User: The target is a VOC domain-containing protein from Pseudomonadota, possibly a single domain of it, and the binder is an 80-residue minibinder.

Target sequence: MSAPARAFAPTRLQNVYLVAEQPAALHAFYSEALGLSLKFADGERWYQYGVGGGNVSLACREEAAPATSGAVMVFEVADFDGAAERIAAAGGQVLGLRDMGPHGAVLSLRDPEGHVVQLFRRSPPADAKARS

Starting binder: GRYDELVRYYDGLLELYPKVKAILIEEKGGVFLLHVTLRPGASPKDRPPMPALVEMMELFERLSPEERQRFIREMRERNQ

Co-folded model of the target and the binder:
């Protein structure tokens, strides 16, 4: 018997990003040496590449989740109901919630081995509410 | 449709982050450069958070090339 669906179950991999201490230099490595195609950038704060339909990015320290030195997986979820309790019970740690109002929210967590992960809840489209 | 959804999202960002003067997109060689301009006296924390800007760019990417250019022009014209 499978576990019941949970509001915080990931529905897509929204992004995977690295924290870059020297963002422009690291961008040159991934674009010039490895050949990743840049989709968009916001100065040296964020570089986002498209790879096979997925998103891989570089974030400056200020834009990154706290306390990470590696890659951050960003999973899209429907909501955070029950997430904090489930994460804590499983040996993880919620690091914080950044609420962006109608533009969604991001919950940062650490897994039992210390990897930082983010869950992203987007706002529903206006059309979706009209159909409910 | 998709264009109107992006415009509503964009307008919502400017409403919620009133110290942002403009959010513009420049296309250069098939790459999109996002330019977030802040009003005088603003600090970096007055910028929209990167997850919100990433979502805006996902909505933008769903547009046809013609609609992308239309959006770029219209947002530039609104900033005059």
């Amino acid at each position: 018997m499978s576990a019941p669906a949970r509001a915080f179950a990931p529905t897509r991999l929204q992004n995977v990003y690295l924290v870059a201490e020297q963002p422009a230099a690291l961008h040159a490595f991934y674009s010039e040496a490895l050949g990743l195609s840049l989709k968009f950038a916001d100065g040296e704060r964020w570089y986002q590449y498209g790879v096979g339909g997925g998103n891989v990015s570089l974030a400056c320290r200020e834009e990154a989740a706290p306390a990470t030195s590696g890659a951050v997986m960003v999973f899209e979820v429907a909501d955070f109901d029950g997430a904090a309790e489930r994460i804590a019970a499983a040996g993880g740690q919620v690091l914080g919630l950044r609420d962006m109002g109608p533009h969604g929210a991001v919950l940062s967590l650490r897994d039992p081995e210390g990897h930082v992960v983010q869950l992203f809840r987007r706002s529903p489209p206006a059309d979706a509410k009209a159909r409910s | 449709g998709r264009y109107d959804e992006l415009v509503r999202y964009y307008d919502g960002l400017l409403e919620l982050y009133p110290k942002v003067k403009a959010i513009l997109i420049e296309e250069k060689g098939g790459v999109f450069l996002l330019h977030v301009t802040l009003r005088p006296g603003a600090s970096p924390k007055d910028r929209p958070p990167m997850p919100a800007l990433v979502e805006m760019m996902e909505l933008f990417e769903r547009l046809s090339p013609e609609e992308r250019q239309r959006f770029i022009r219209e947002m530039r014209e609104r900033n005059q």

What is the site like?

Advisor: It is mostly strands, with target residues such as Phe40, Trp46 and Met100 among charged ones such as Arg12, Asp42 and Arg122. The binder pairs a strand with the target's Lys39 and Ala41 and lays its second helix across the site. Every structure and outcome here is computed rather than measured, with each effect drawn from comparing predicted interfaces.

User: Each candidate builds on the working design, the best so far. Is E55A likely to hurt the interaction?

Advisor: Yes, it is predicted to hurt badly. Binder Glu55, in the second helix, rests against target Arg122 and forms a salt bridge with it. Alanine has neither the charge nor the reach, and the model finds no reliable placement for this binder.

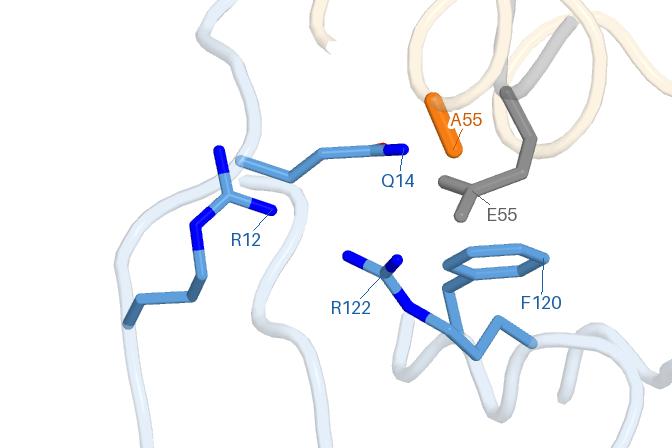
E55A near target Arg12, Gln14, Phe120 and Arg122, with the old side chain gray, the new one orange and target residues blue. Throughout, dashed lines are the polar contacts of just the one model drawn; the discussion ignores those that don't recur across predictions.

User: Briefly, L53E and binding?

Advisor: It impairs predicted binding. Leu53, in the same helix, only grazes target Asp42. Glutamate puts a second negative charge there, so repulsion may contribute.

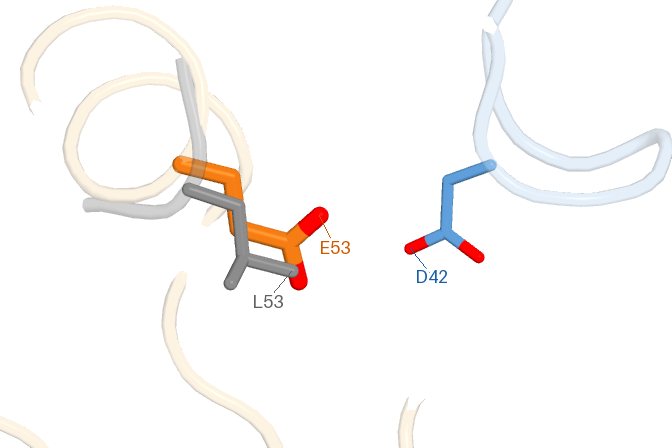
L53E beside target Asp42.

User: Predict the consequence of P44N with M50E for target engagement.

Advisor: Engagement is expected to strengthen, and the pair becomes the working design. Met50, early in the second helix, lies against target Asp42, Trp46 and Glu63. Glu50 keeps those contacts and adds a salt bridge to Arg45 and a backbone hydrogen bond with Glu63, which may outweigh having two acidic neighbours. In the binder's loop, Asn44 sits more firmly against target Glu62 than proline does. Neither swap can take the credit alone.

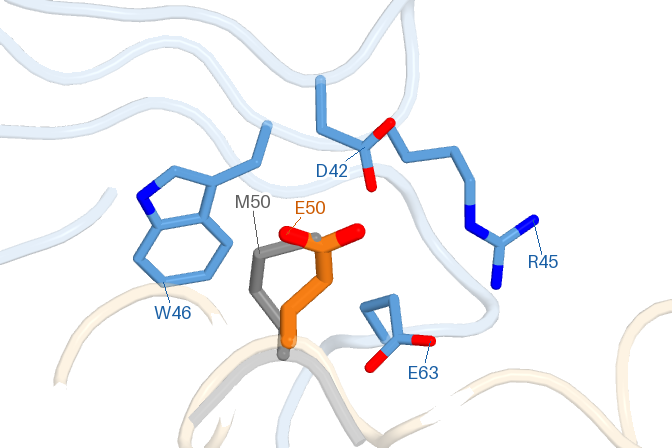
M50E among target Asp42, Arg45, Trp46 and Glu63.

User: Is G12N with P49Y a favourable change?

Advisor: No, it is modelled as highly unfavourable. Position 12, in the first helix, just brushes target His103 either way. Loop residue Pro49 rests on target Arg98 and Met100, and tyrosine reaches Val106 as well, but binder Glu50 loses its salt bridge to target Arg45. The larger ring may displace the neighbouring helix, though the swaps cannot be separated.

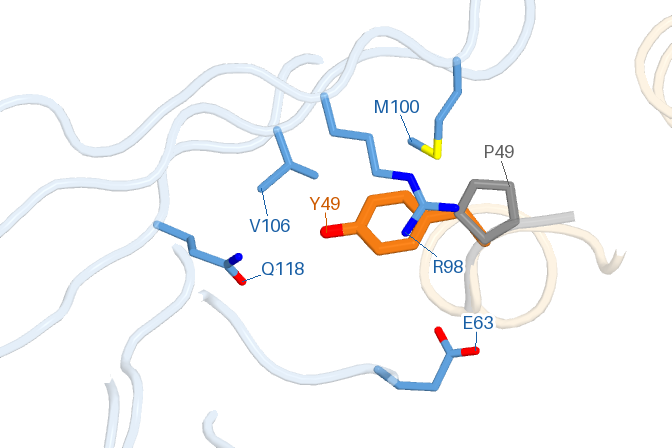
P49Y with target Glu63, Arg98, Met100, Val106 and Gln118.

User: Would moving to F32A with V54S improve the working design?

Advisor: No, the prediction is a major setback. In the binder's pairing strand, Ala32 keeps the backbone bonds to target Lys39 and Ala41 and touches Phe40. In the second helix, Val54 nestles against target Phe40 and Trp46, whereas serine leaves Trp46 and hydrogen-bonds to Gln48. Both swaps remove hydrophobic bulk, and either could be costly.

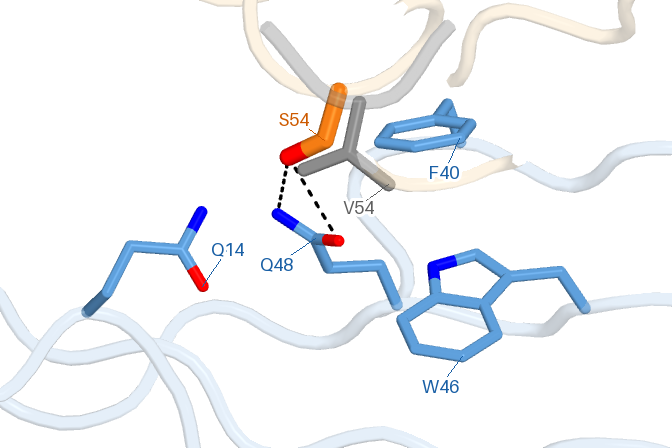
V54S near target Gln14, Phe40, Trp46 and Gln48.

User: Is F32I with M57S likely to hurt?

Advisor: Yes, the expected loss is large. Ile32 preserves the strand pairing and touches target Phe40. Ser57, in the second helix, still meets Phe40 as methionine does. A small polar group probably covers that ring less well, but the contacts alone don't explain the drop.

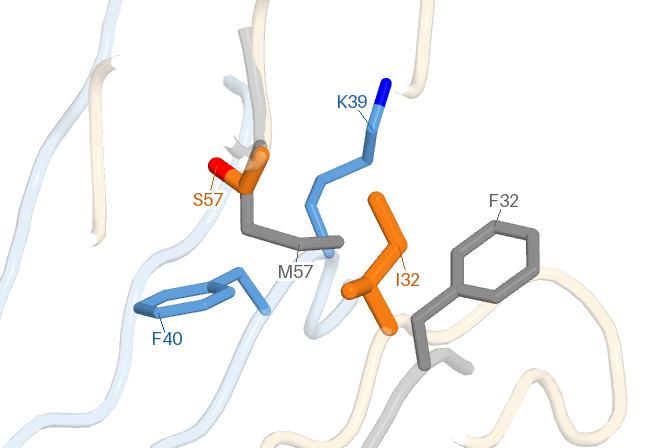
F32I and M57S beside target Lys39 and Phe40.

User: What about L13Y with E50N?

Advisor: The pair severely impairs predicted binding. Tyr13, in the first helix, keeps leucine's packing and backbone bond with target His103. Asn50 still touches target Trp46 and Glu63 but gives up the Arg45 salt bridge, the backbone bond with Glu63 and the Asp42 contact. That suggests glutamate's charge and length matter, although tyrosine may share the blame.

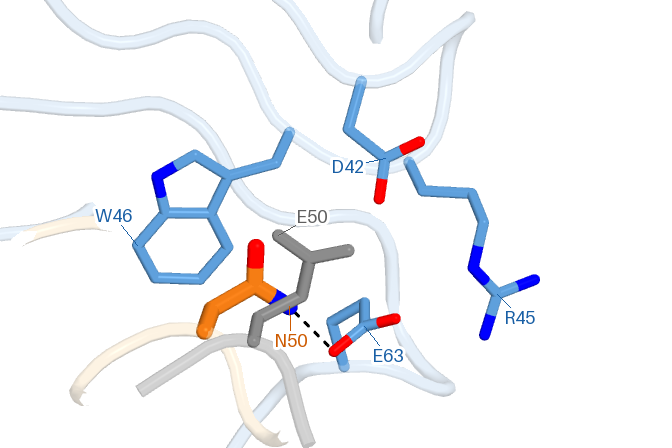
E50N among target Asp42, Arg45, Trp46 and Glu63.

User: What does P51Q do to engagement?

Advisor: It is predicted to strengthen it, and the swap joins the working design. Pro51, in the second helix, lies on target Met100 and Val106. Glutamine keeps both contacts and hydrogen-bonds to Arg98 and Gln118. This spot seems to suit a side chain that can cross a nonpolar patch and offer a polar tip beyond it.

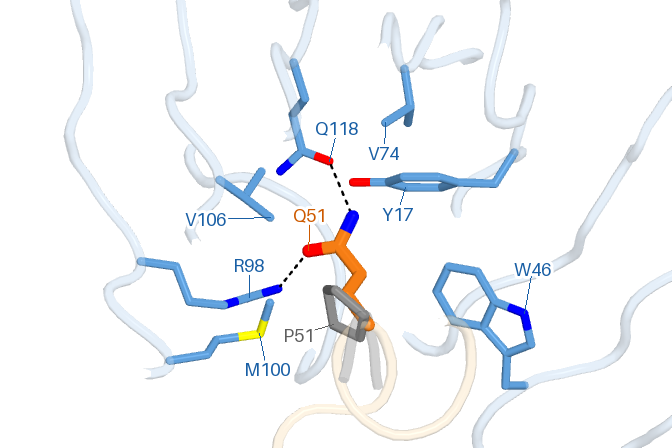
P51Q with target Tyr17, Trp46, Val74, Arg98, Met100, Val106 and Gln118.

User: Is L13Y with F32Q favourable?

Advisor: No, the model finds it unfavourable. Tyr13 stays against target His103 but loses the backbone bond, while Gln32 keeps the strand pairing and touches Phe40. Farther off, binder Gln51 lets go of target Arg98 and Val106, and binder Glu58 of target Gln14, hinting that the second helix shifts.

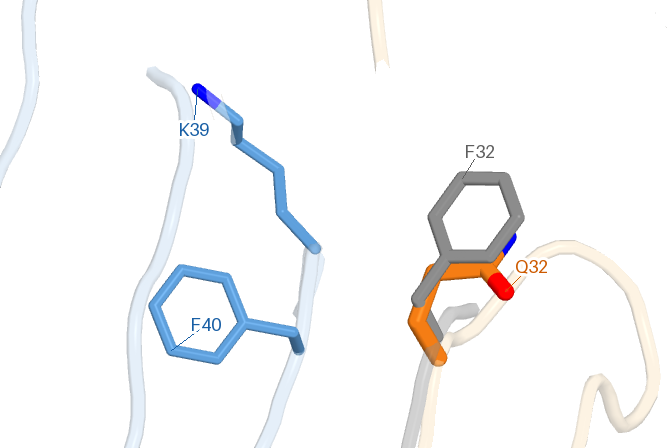
F32Q beside target Lys39 and Phe40.

User: Would F32T be an improvement?

Advisor: No, it is a predicted setback. Threonine retains the backbone bonds to target Lys39 and Ala41 and touches Phe40, while binder Glu58 loses its hydrogen bond to target Gln14. The contacts give no clear cause, but intact strand pairing is apparently not enough.

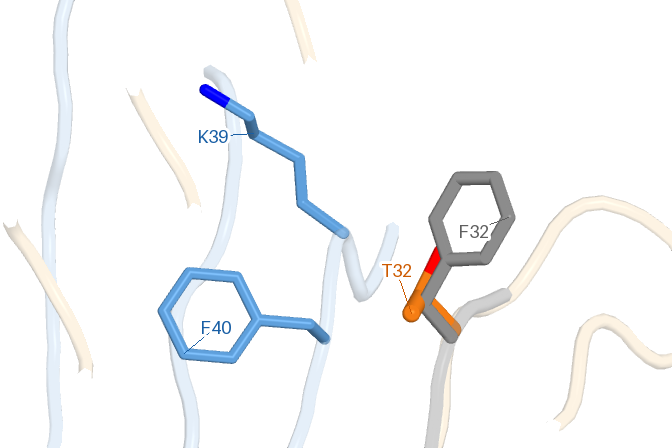
F32T beside target Lys39 and Phe40.

User: Is E55H likely to hurt?

Advisor: Yes, severely, according to the prediction. Glu55 now lies on target Phe120 and forms its salt bridge with Arg122. Histidine touches both but, being mostly neutral, makes no salt bridge. The links from binder Glu50 to target Arg45 and binder Gln51 to target Arg98 also go. Together with the alanine result, this points to a need for negative charge.

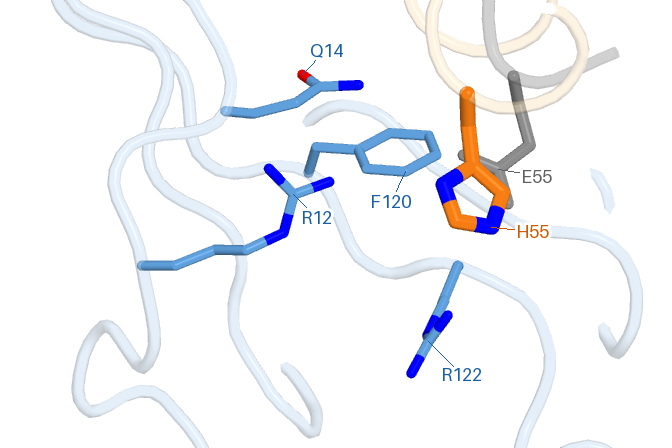
E55H near target Arg12, Gln14, Phe120 and Arg122.

User: Briefly, F32Y with E61A?

Advisor: Modelled binding weakens. Tyr32 keeps the strand pairing, but Ala61, late in the second helix, loses glutamate's salt bridge to target Lys39 and has no lasting contact. Binder Gln51 and Glu58 also lose hydrogen bonds to target Arg98 and Gln14, respectively. The missing charge pair is a plausible cause, though it is not isolated.

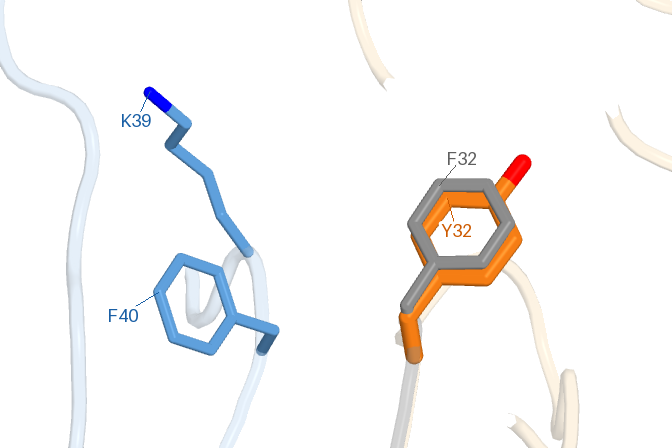
F32Y beside target Lys39 and Phe40.

User: Predict the consequence of L33I.

Advisor: Expect much weaker engagement. Both side chains, in the pairing strand, hardly reach target Ala41, and the only loss is binder Gln51's hydrogen bond to target Arg98. That does little to explain so large an effect. Isoleucine branches closer to the backbone and may disturb the binder's own packing.

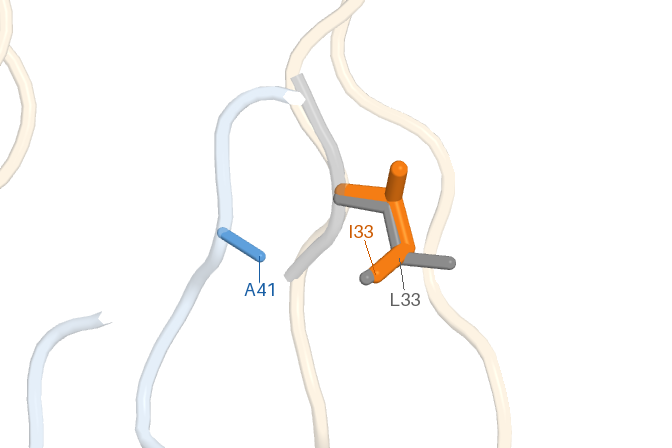
L33I beside target Ala41.

User: Is R47Y with Q51L favourable?

Advisor: No, it is computed to be unfavourable. In the binder's loop, Tyr47 trades arginine's salt bridge with target Asp42 for a hydrogen bond, while removing a positive charge near Arg45. Leu51 touches target Trp46 and Val106 but leaves Met100 and cannot hydrogen-bond to Arg98 or Gln118. Both swaps sacrifice polar interactions, so either may be responsible.

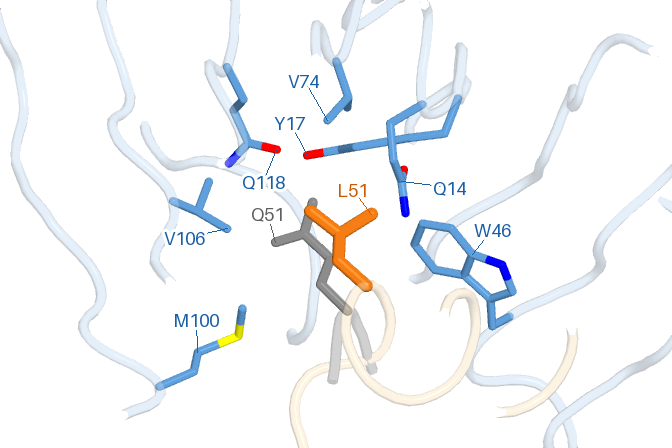
Q51L with target Gln14, Tyr17, Trp46, Val74, Met100, Val106 and Gln118.

User: Would F32M with E58Q improve the working design?

Advisor: No, it is predicted to be a lateral move and is not carried forward. Met32 keeps the strand pairing and touches target Phe40. In the second helix, Gln58 replaces glutamate's salt bridge to target Arg12 with a hydrogen bond and loses Gln14. Both swaps may be tolerated, or one may offset the other.

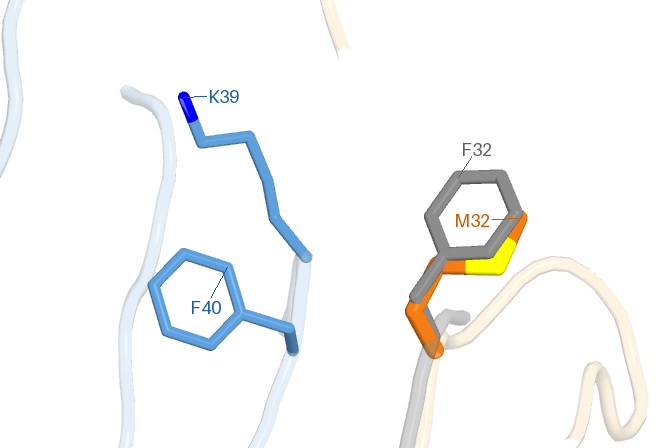
F32M beside target Lys39 and Phe40.

User: Is V54T likely to hurt?

Advisor: Yes, the model expects a steep loss. Threonine is about valine's size, yet it leaves target Phe40 and Trp46 for Gln14 and Gln48, hydrogen-bonding to the latter as serine does. A hydroxyl here seems to draw the residue toward polar partners, and the new bond apparently cannot repay the lost aromatic contact.

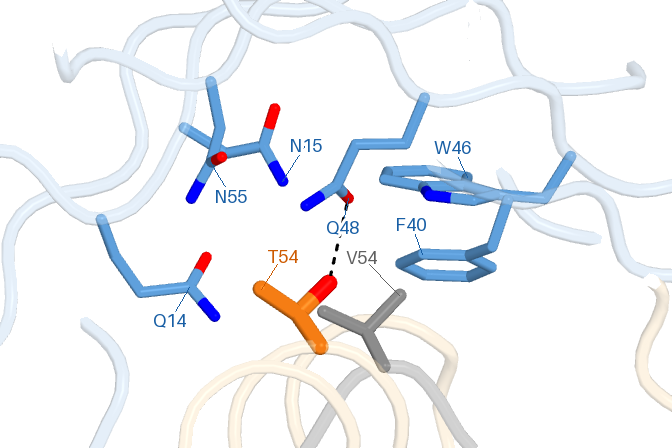
V54T among target Gln14, Asn15, Phe40, Trp46, Gln48 and Asn55.

User: Briefly, L53R and binding?

Advisor: It greatly impairs predicted binding. Leu53 only skims target Asp42, and although arginine could pair with that acid, no dependable bound arrangement emerges. Since both charges fare poorly here, leucine's nonpolar character may be what matters, perhaps by supporting the binder's fold.

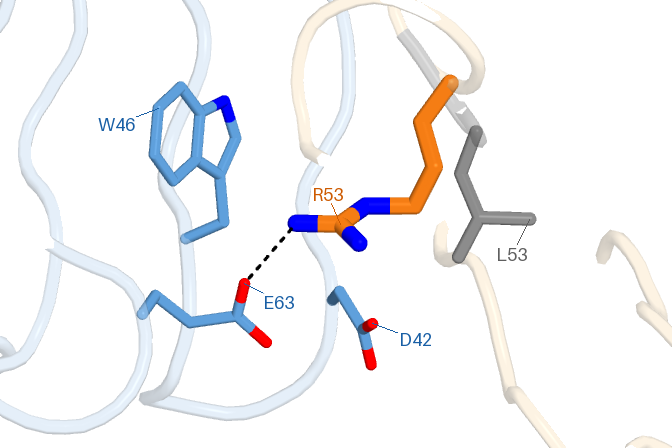
L53R near target Asp42, Trp46 and Glu63.

User: Which design is best overall?

Advisor: The one carrying P44N, M50E and P51Q. It is predicted to bind far better than the start, with a confidently modelled interface.

Final binder: GRYDELVRYYDGLLELYPKVKAILIEEKGGVFLLHVTLRPGASNKDRPPEQALVEMMELFERLSPEERQRFIREMRERNQ

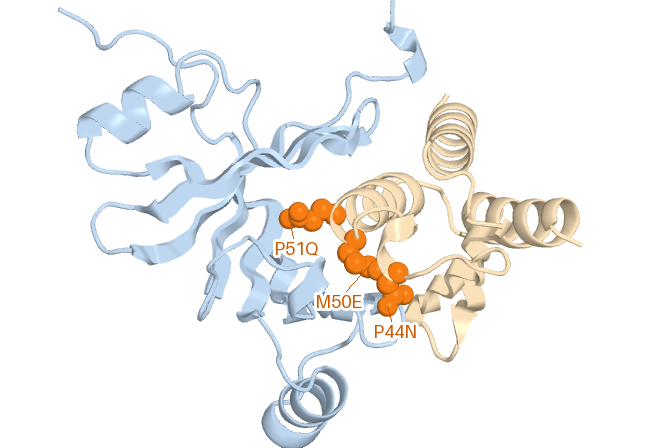
The whole final complex, with the target pale blue, the binder pale orange and side chains that differ from the start as orange spheres.

User: What does this target want from a binder?

Advisor: The predictions favour a second helix that matches the site's mixed chemistry. Single swaps support an acidic residue at binder position 55 for target Arg122, glutamine at 51 for target Arg98 and Gln118, and nonpolar valine at 54 against target Phe40 and Trp46.

Paired swaps suggest, less firmly, keeping binder Glu50 for target Arg45 along with Asn44, Glu61 for target Lys39, Arg47 for target Asp42, Met57 over target Phe40, and Pro49 in the loop. The binder's strand pairs with target Lys39 and Ala41 through its backbone, yet its side chains still count. Leucine is preferred at 33 and phenylalanine at 32, where methionine may also serve.

The predictions argue against removing the charge at 55, putting a hydroxyl at 54 or placing either charge at 53. They also discourage treating binder residues such as Leu33 and Leu53 as free to change just because they hardly meet the target.